Student: The target is the sensory rhodopsin transducer.

Target sequence: MEAYGEKVWLIPDAYFPTYSSGRFPSHEAVCLLNTGERDANVELTLFFEEREPLTGFCVTCPAARTRHVRMDQLKSEEGHGIPAGVPYSILVQSDIPIVVQYSRMDTTQAEMALMTTMAYQGNGNGR

Starting minibinder: GRRRRVRAYVPVEEVDGDEAFGRLLIRSALNRYFPGVRYEARYRYARDPSGQEILAADTDLYEN

In silico complex, binder last:
């Protein structure tokens, strides 16, 4: 099966609080779909309001599989975690076409809120 | 088992008004966050506090 999707995706509004209510911690996930016949090698770059971007967040999505990437569990190759409680944006880059969905679980209130959306498709040349 | 509630939603603009696709995205997110948990979702259109139109699923989770 062909690898459907795009190689570049953008999630402009990512955030989770540093506290949670009840048993489910608030967290975010980047979900990757690889319909292709080869493993997708994916790098996430994080952008912030007040600091330089963080790079080196590499994951693999196996051929013909999906992967649920917990942002709160992700570490860069240098061992850095993603700061909680700080707004950020995500650039997702893949060596083959993939499809990207973003979800945020907010458990700071008694009723849990789960927001989901497709990531924004990039054009591969920044335009 | 326990009964918990979650409101799952997707901005309508993100799916260009395609309700079937919106429901698919919501189900995929619910299944990912609550794997193996039986749930019942009731869909409706609403606006969030910023005025953005959303497809919302008021969802009851039946936890063990």
């Amino acid at each position: 099966m062909e690898a459907y999707g795009e190689k570049v995706w953008l999630i402009p509004d990512a955030y989770f609080p540093t506290y949670s209510s009840g048993r489910f911690p608030s967290h975010e996930a980047v979900c990757l779909l690889n319909t292709g016949e080869r493993d997708a090698n994916v790098e996430l770059t994080l952008f912030f309001e007040e600091r330089e971007p963080l790079t080196g967040f590499c994951v693999t999505c196996p051929a013909a599989r999906t992967r649920h990437v917990r942002m709160d569990q992700l570490k860069s190759e240098e061992g850095h975690g993603i700061p909680a409680g700080v707004p950020y944006s995500i650039l997702v880059q893949s060596d083959i076409p993939i499809v990207v969905q973003y979800s945020r679980m907010d458990t700071t209130q008694a009723e849990m809120a789960l927001m989901t959306t497709m990531a924004y498709q990039g054009n591969g040349n920044g335009r | 088992g326990r009964r918990r509630r979650v409101r799952a939603y997707v901005p309508v603009e993100e799916v260009d008004g395609d309700e079937a696709f919106g429901r698919l995205l919501i189900r995929s997110a619910l299944n990912r966050y609550f794997p193996g948990v039986r749930y019942e979702a009731r869909y409706r259109y609403a606006r969030d506090p910023s005025g953005q139109e959303i497809l919302a699923a008021d969802t009851d989770l039946y936890e063990n």

Tutor: All structures and binding changes here are computed predictions, not measurements.

Student: The first trial changes the binder by R7→Q and R32→M. What happens?

Tutor: Predicted binding is about unchanged, so the starting design remains our reference. On the binder's first strand, Q7 loses a salt bridge to target E111 but keeps the backbone hydrogen bonds. On its helix, M32 trades a hydrogen bond to target H68 for contact with target A29.

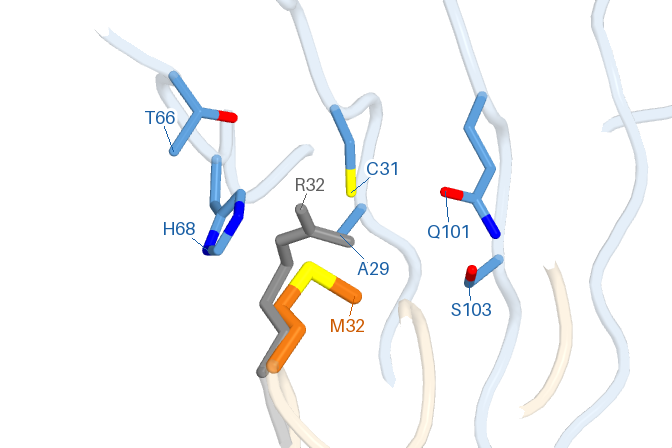
R32→M near target A29, C31 and H68, with the old side chain gray, the new one orange and target residues blue. Here and below, any dashes link polar atoms that lie close in one sampled model; only those that persist from model to model count as bonds in the text.

Student: What about R4→F with V10→L?

Tutor: The modelled interaction holds about level, and neither change is kept. On the first strand, F4 rests against target R23 and F24, where arginine made little contact, while L10 meets target T116 as valine did. The added contact brings no net gain.

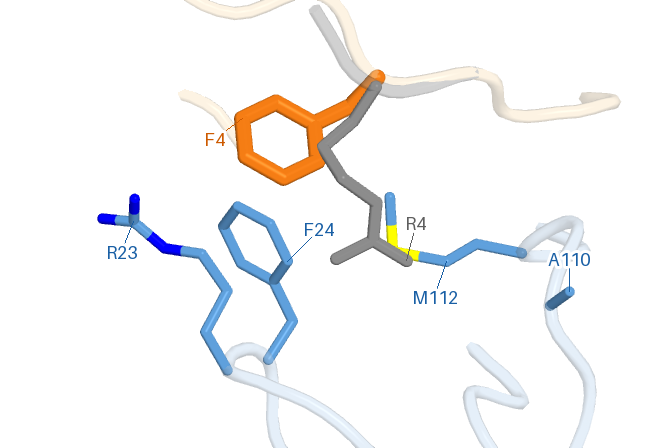
R4→F beside target R23 and F24.

Student: And E14→R with L30→V?

Tutor: Predicted binding is again much the same, so the reference stands. The binder's loop residue 14 still touches target T117 but loses its hydrogen bond, and the shorter V30 on the helix only grazes target L114.

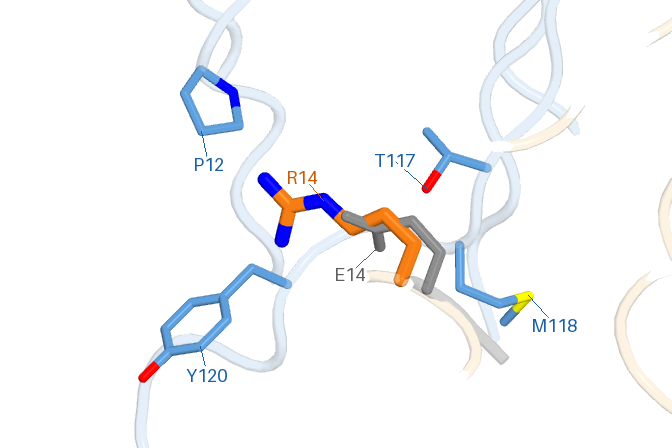
E14→R near target T117 and M118.

Student: How do R4→Y and Y33→H fare?

Tutor: The modelled interaction gets stronger, and this becomes the reference. Y4 lays its ring against target R23 and F24. On the helix, H33 keeps tyrosine's neighbours but hydrogen-bonds to target H27 instead of the backbone of target A29 and S103. The smaller ring may suit this partly polar site, though either change could be responsible.

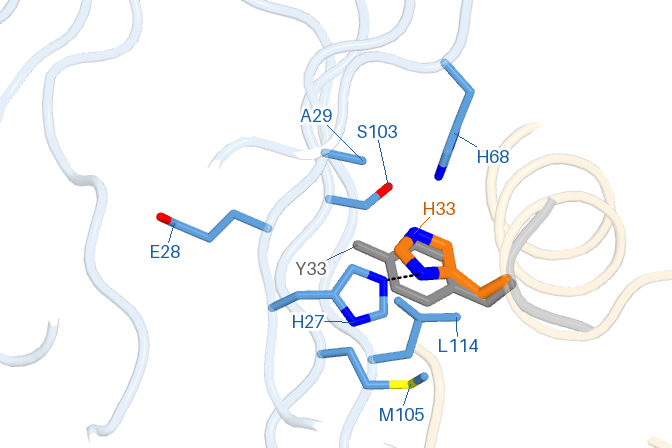
Y33→H among target H27, H68, S103, M105 and L114.

Student: From there, what do V6→T and V10→L do?

Tutor: They reduce predicted binding and are dropped. On the first strand, T6 gains a hydrogen bond to the backbone of target M112 but loses contact with target A113. L10 still meets target T116. Since L10 appeared earlier without a net cost, polarity at position 6 is a plausible cause.

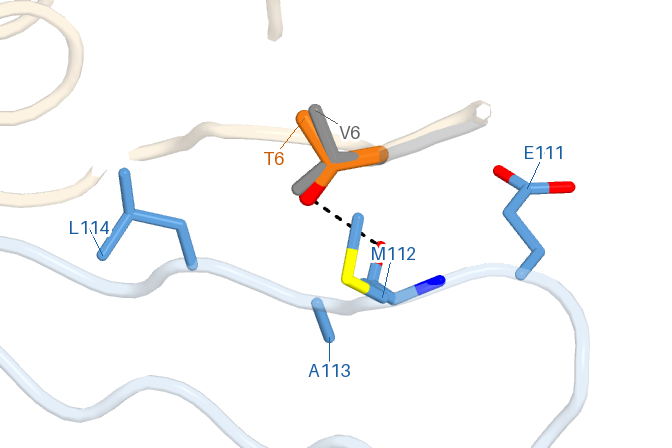
V6→T beside target M112 and A113.

Student: What follows from R32→Y and L61→F?

Tutor: A weaker modelled interaction, so the reference stays. In the reference, R32 touches target C31 and hydrogen-bonds to target T66. Y32 instead leans on target H68, while binder H33 loses that contact. F61, on the third strand, reaches target F24 and M112, but the added aromatic contacts evidently do not compensate.

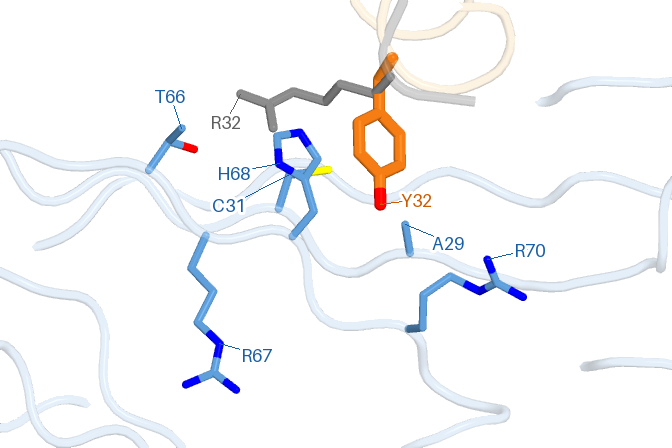
R32→Y near target C31, T66 and H68.

Student: Suppose the changes are F34→I and E63→W.

Tutor: Predicted binding is reduced, and both are discarded. The binder's loop residue F34 nestles against target F24, M105 and M112, whereas isoleucine reaches only F24. On the third strand, W63 touches target R23 and F24 but gives up the salt bridge to R23. Either loss could matter.

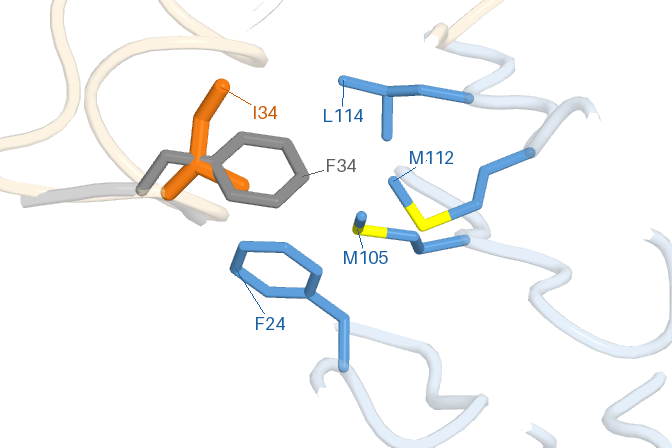
F34→I near target F24, M105 and M112.

Student: What about Y9→W with R32→N?

Tutor: Predicted binding is essentially unchanged, and so is the reference. W9 preserves the strand's backbone hydrogen bonds and adds contact with target A113. N32 leaves target C31 and T66 to hydrogen-bond with target H68, which binder H33 no longer touches.

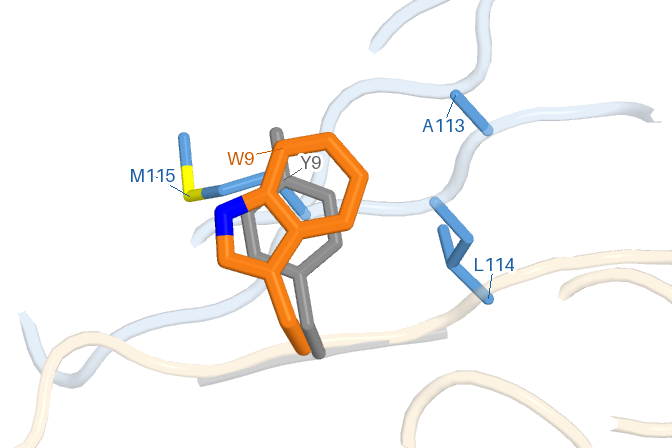
Y9→W beside target A113, L114 and M115.

Student: And R5→N with F34→Y?

Tutor: The modelled interaction gets far weaker, and neither is kept. The binder has no reliable placement, so its new contacts are unknown. The changes remove the charge that paired binder R5 with target E111 and add a hydroxyl where F34 faced nonpolar side chains. Both are possible costs.

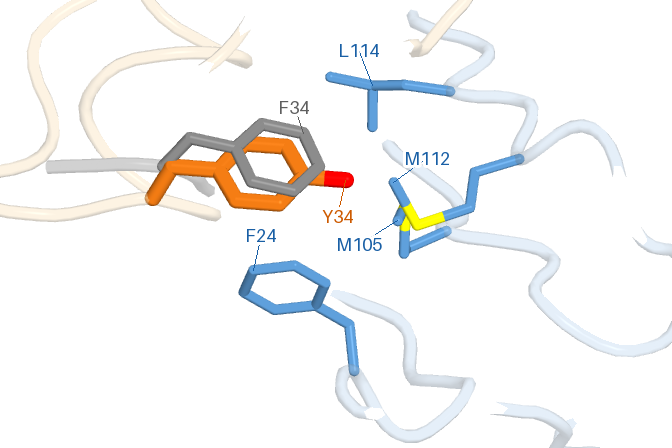
F34→Y with target F24, M105 and M112.

Student: How does the trial of A8→L and D16→P turn out?

Tutor: Predicted binding is reduced, leaving the reference in place. Strand residue 8 still touches target L114, but binder L30 loses its contact there, perhaps crowded by the larger side chain. Loop residue 16 hardly engages the target before or after, so any effect of proline may be on the binder's own shape.

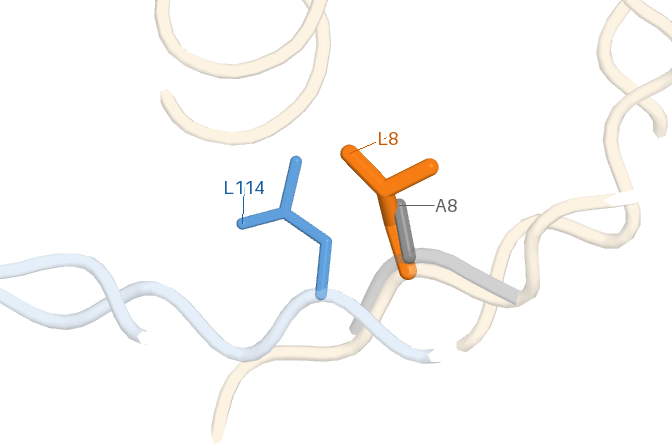
A8→L beside target L114.

Student: What do R32→M and L61→K give?

Tutor: Greatly reduced predicted binding, so they are set aside. No dependable bound arrangement emerges, and contacts cannot explain the result. M32 was tolerated in the first trial, on a different background, which casts some suspicion on placing lysine's charge where L61 skimmed target M112.

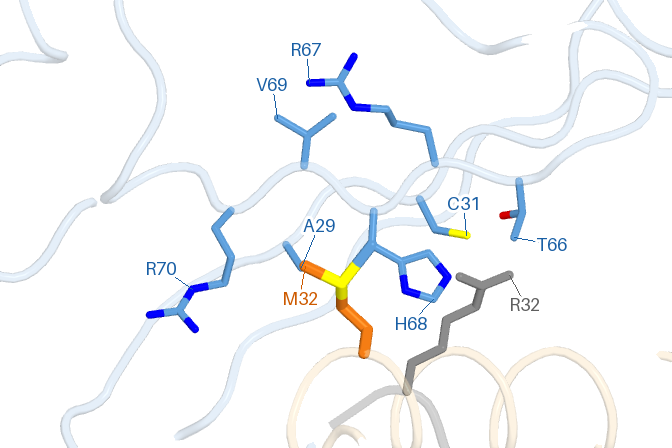
R32→M with target C31, T66 and H68.

Student: What happens with V10→T and R32→N?

Tutor: Predicted binding is improved, and both changes enter the reference. T10 is about valine's size and keeps the contact with target T116, while its hydroxyl can supply the new hydrogen bond to that residue's backbone. N32 again bonds to target H68. Because N32 gave no gain alongside W9, T10 may be the larger contributor, but it is never tested alone.

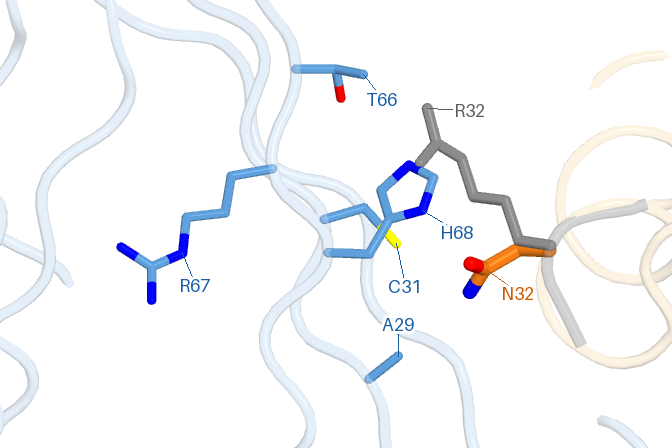
R32→N near target C31, T66 and H68.

Student: And R5→K with L61→W?

Tutor: The modelled interaction becomes much weaker, so the reference holds. K5 keeps its backbone hydrogen bond to target M112 but, despite its positive charge, loses the salt bridge to target E111. W61 merely brushes target F24, and binder Y4 and V6 lose contact with target R23 and A113, respectively. Lysine's shorter reach or tryptophan's bulk may unsettle this end of the interface.

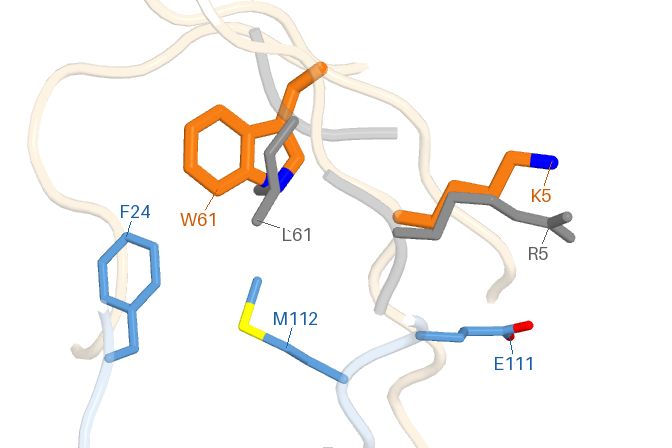
R5→K and L61→W near target F24, E111 and M112.

Student: How about E14→H with V37→I?

Tutor: This pair strengthens the modelled interaction and is carried forward. H14 keeps the hydrogen bond to target T117 but gives up glutamate's contacts with target M118, which binder F21 now touches again. In another binder loop, I37 reaches target F24, where valine had no lasting contact. Extra nonpolar coverage of that ring may help, though the two changes are not separated.

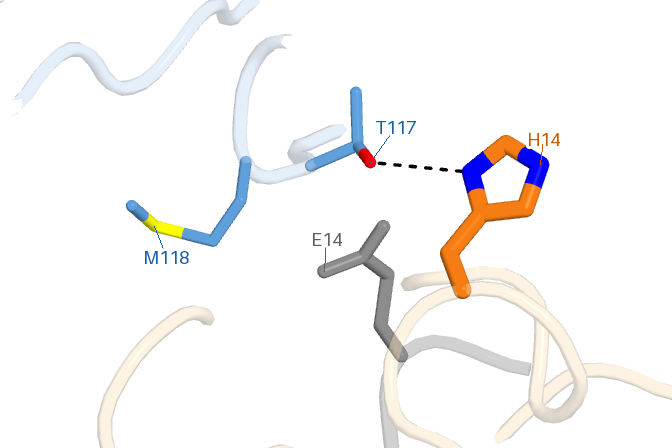
E14→H beside target T117 and M118.

Student: What comes of R5→L and L25→Q?

Tutor: Predicted binding is sharply reduced, and both are rejected. L5 keeps the backbone bond and still touches target E111, but offers that acid no positive charge. On the helix, Q25 gains a hydrogen bond to the backbone of target M118 yet fits less closely against target Q101. Burying a polar amide may cost more than the new bond repays.

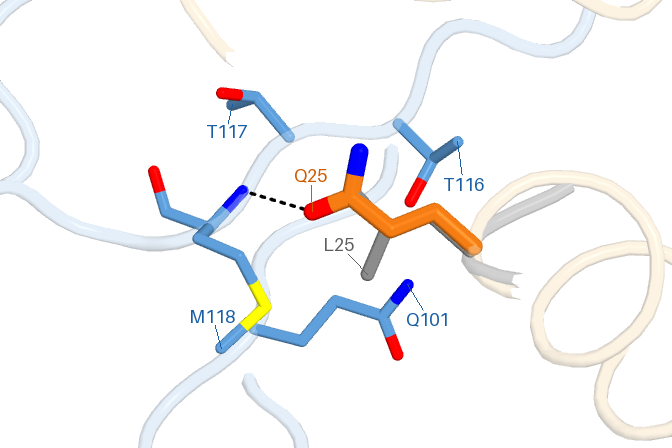
L25→Q near target Q101 and M118.

Student: And Y9→W with T10→S?

Tutor: The modelled interaction gets weaker, so the reference is retained. W9 again adds target A113, and S10 keeps both the contact and the hydrogen bond with target T116. These contacts do not explain the decline, although threonine's methyl group may help by favoring a strand conformation.

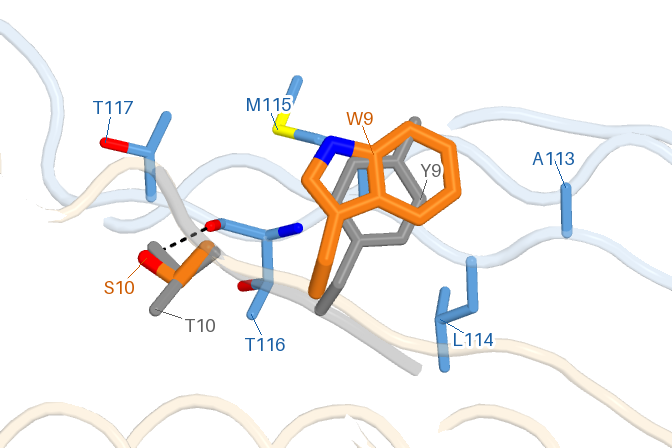
Y9→W and T10→S along target A113 to T117.

Student: What is the effect of A29→E and F34→L?

Tutor: Predicted binding falls steeply, and neither change stays. The binder cannot be placed with confidence, so only the old contacts offer clues. Its helix residue A29 sits against target L114 and T116, probably a cramped spot for a charged glutamate, and leucine may fill the space of F34's ring poorly.

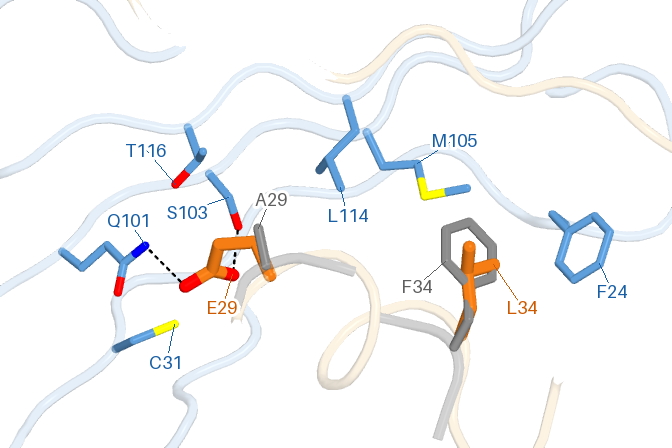
A29→E and F34→L with target F24, M105, L114 and T116.

Student: What about Y4→R and H14→P?

Tutor: The modelled interaction gets far weaker, and the reference is kept. Back as arginine, residue 4 loses target R23 and scarcely reaches target F24, while P14 loses the hydrogen bond to target T117. A salt bridge from binder R7 to target E111 appears but does not make up the difference.

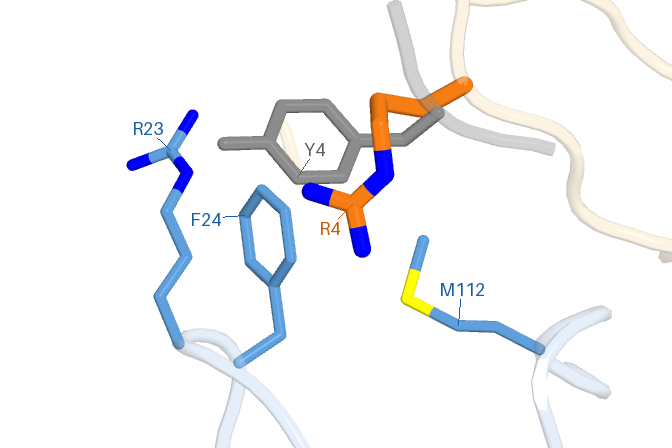
Y4→R near target R23, F24 and M112.

Student: Which design is best overall?

Tutor: The one carrying R4→Y, V10→T, E14→H, R32→N, Y33→H and V37→I. Its predicted binding is greatly improved over the start, and its interface is modelled with confidence.

Final sequence: GRRYRVRAYTPVEHVDGDEAFGRLLIRSALNNHFPGIRYEARYRYARDPSGQEILAADTDLYEN

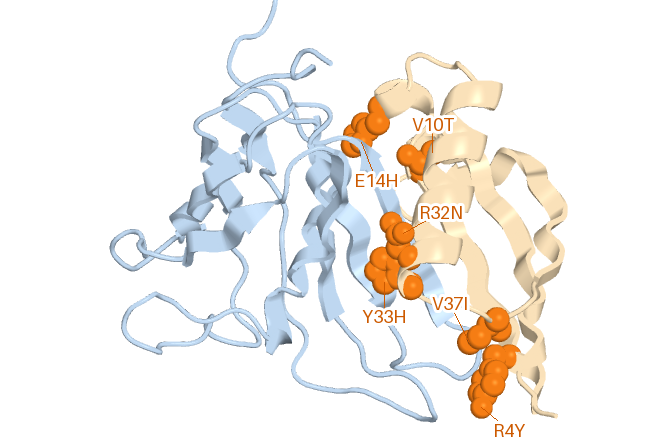
The whole final complex, with the target pale blue, the binder pale orange and side chains that differ from the start as orange spheres.

Student: So what does this target want from a binder?

Tutor: The predictions favor a strand whose residues 5, 7 and 9 pair through their backbone with target M112, L114 and T116. Along it, they favor arginine at 5 near target E111, valine at 6, a small alanine at 8 and threonine at 10, followed by a loop residue at 14 that can hydrogen-bond to target T117.

Around target F24, they favor aromatic and nonpolar cover from binder Y4, F34 and I37, with binder E63 pairing with target R23. On the helix, nonpolar L25, A29 and L30 cover the stretch from target L114 to M118, while N32 and H33 meet target H68 and H27.

They disfavor designs that replace binder R5 or F34, put bulk at 8, polar groups at 6, 25 or 29, proline at 14 or 16, or an aromatic ring or lysine at 61. Every trial pairs two changes, so each single-position preference is an inference, and an extra contact or hydrogen bond does not guarantee better predicted binding.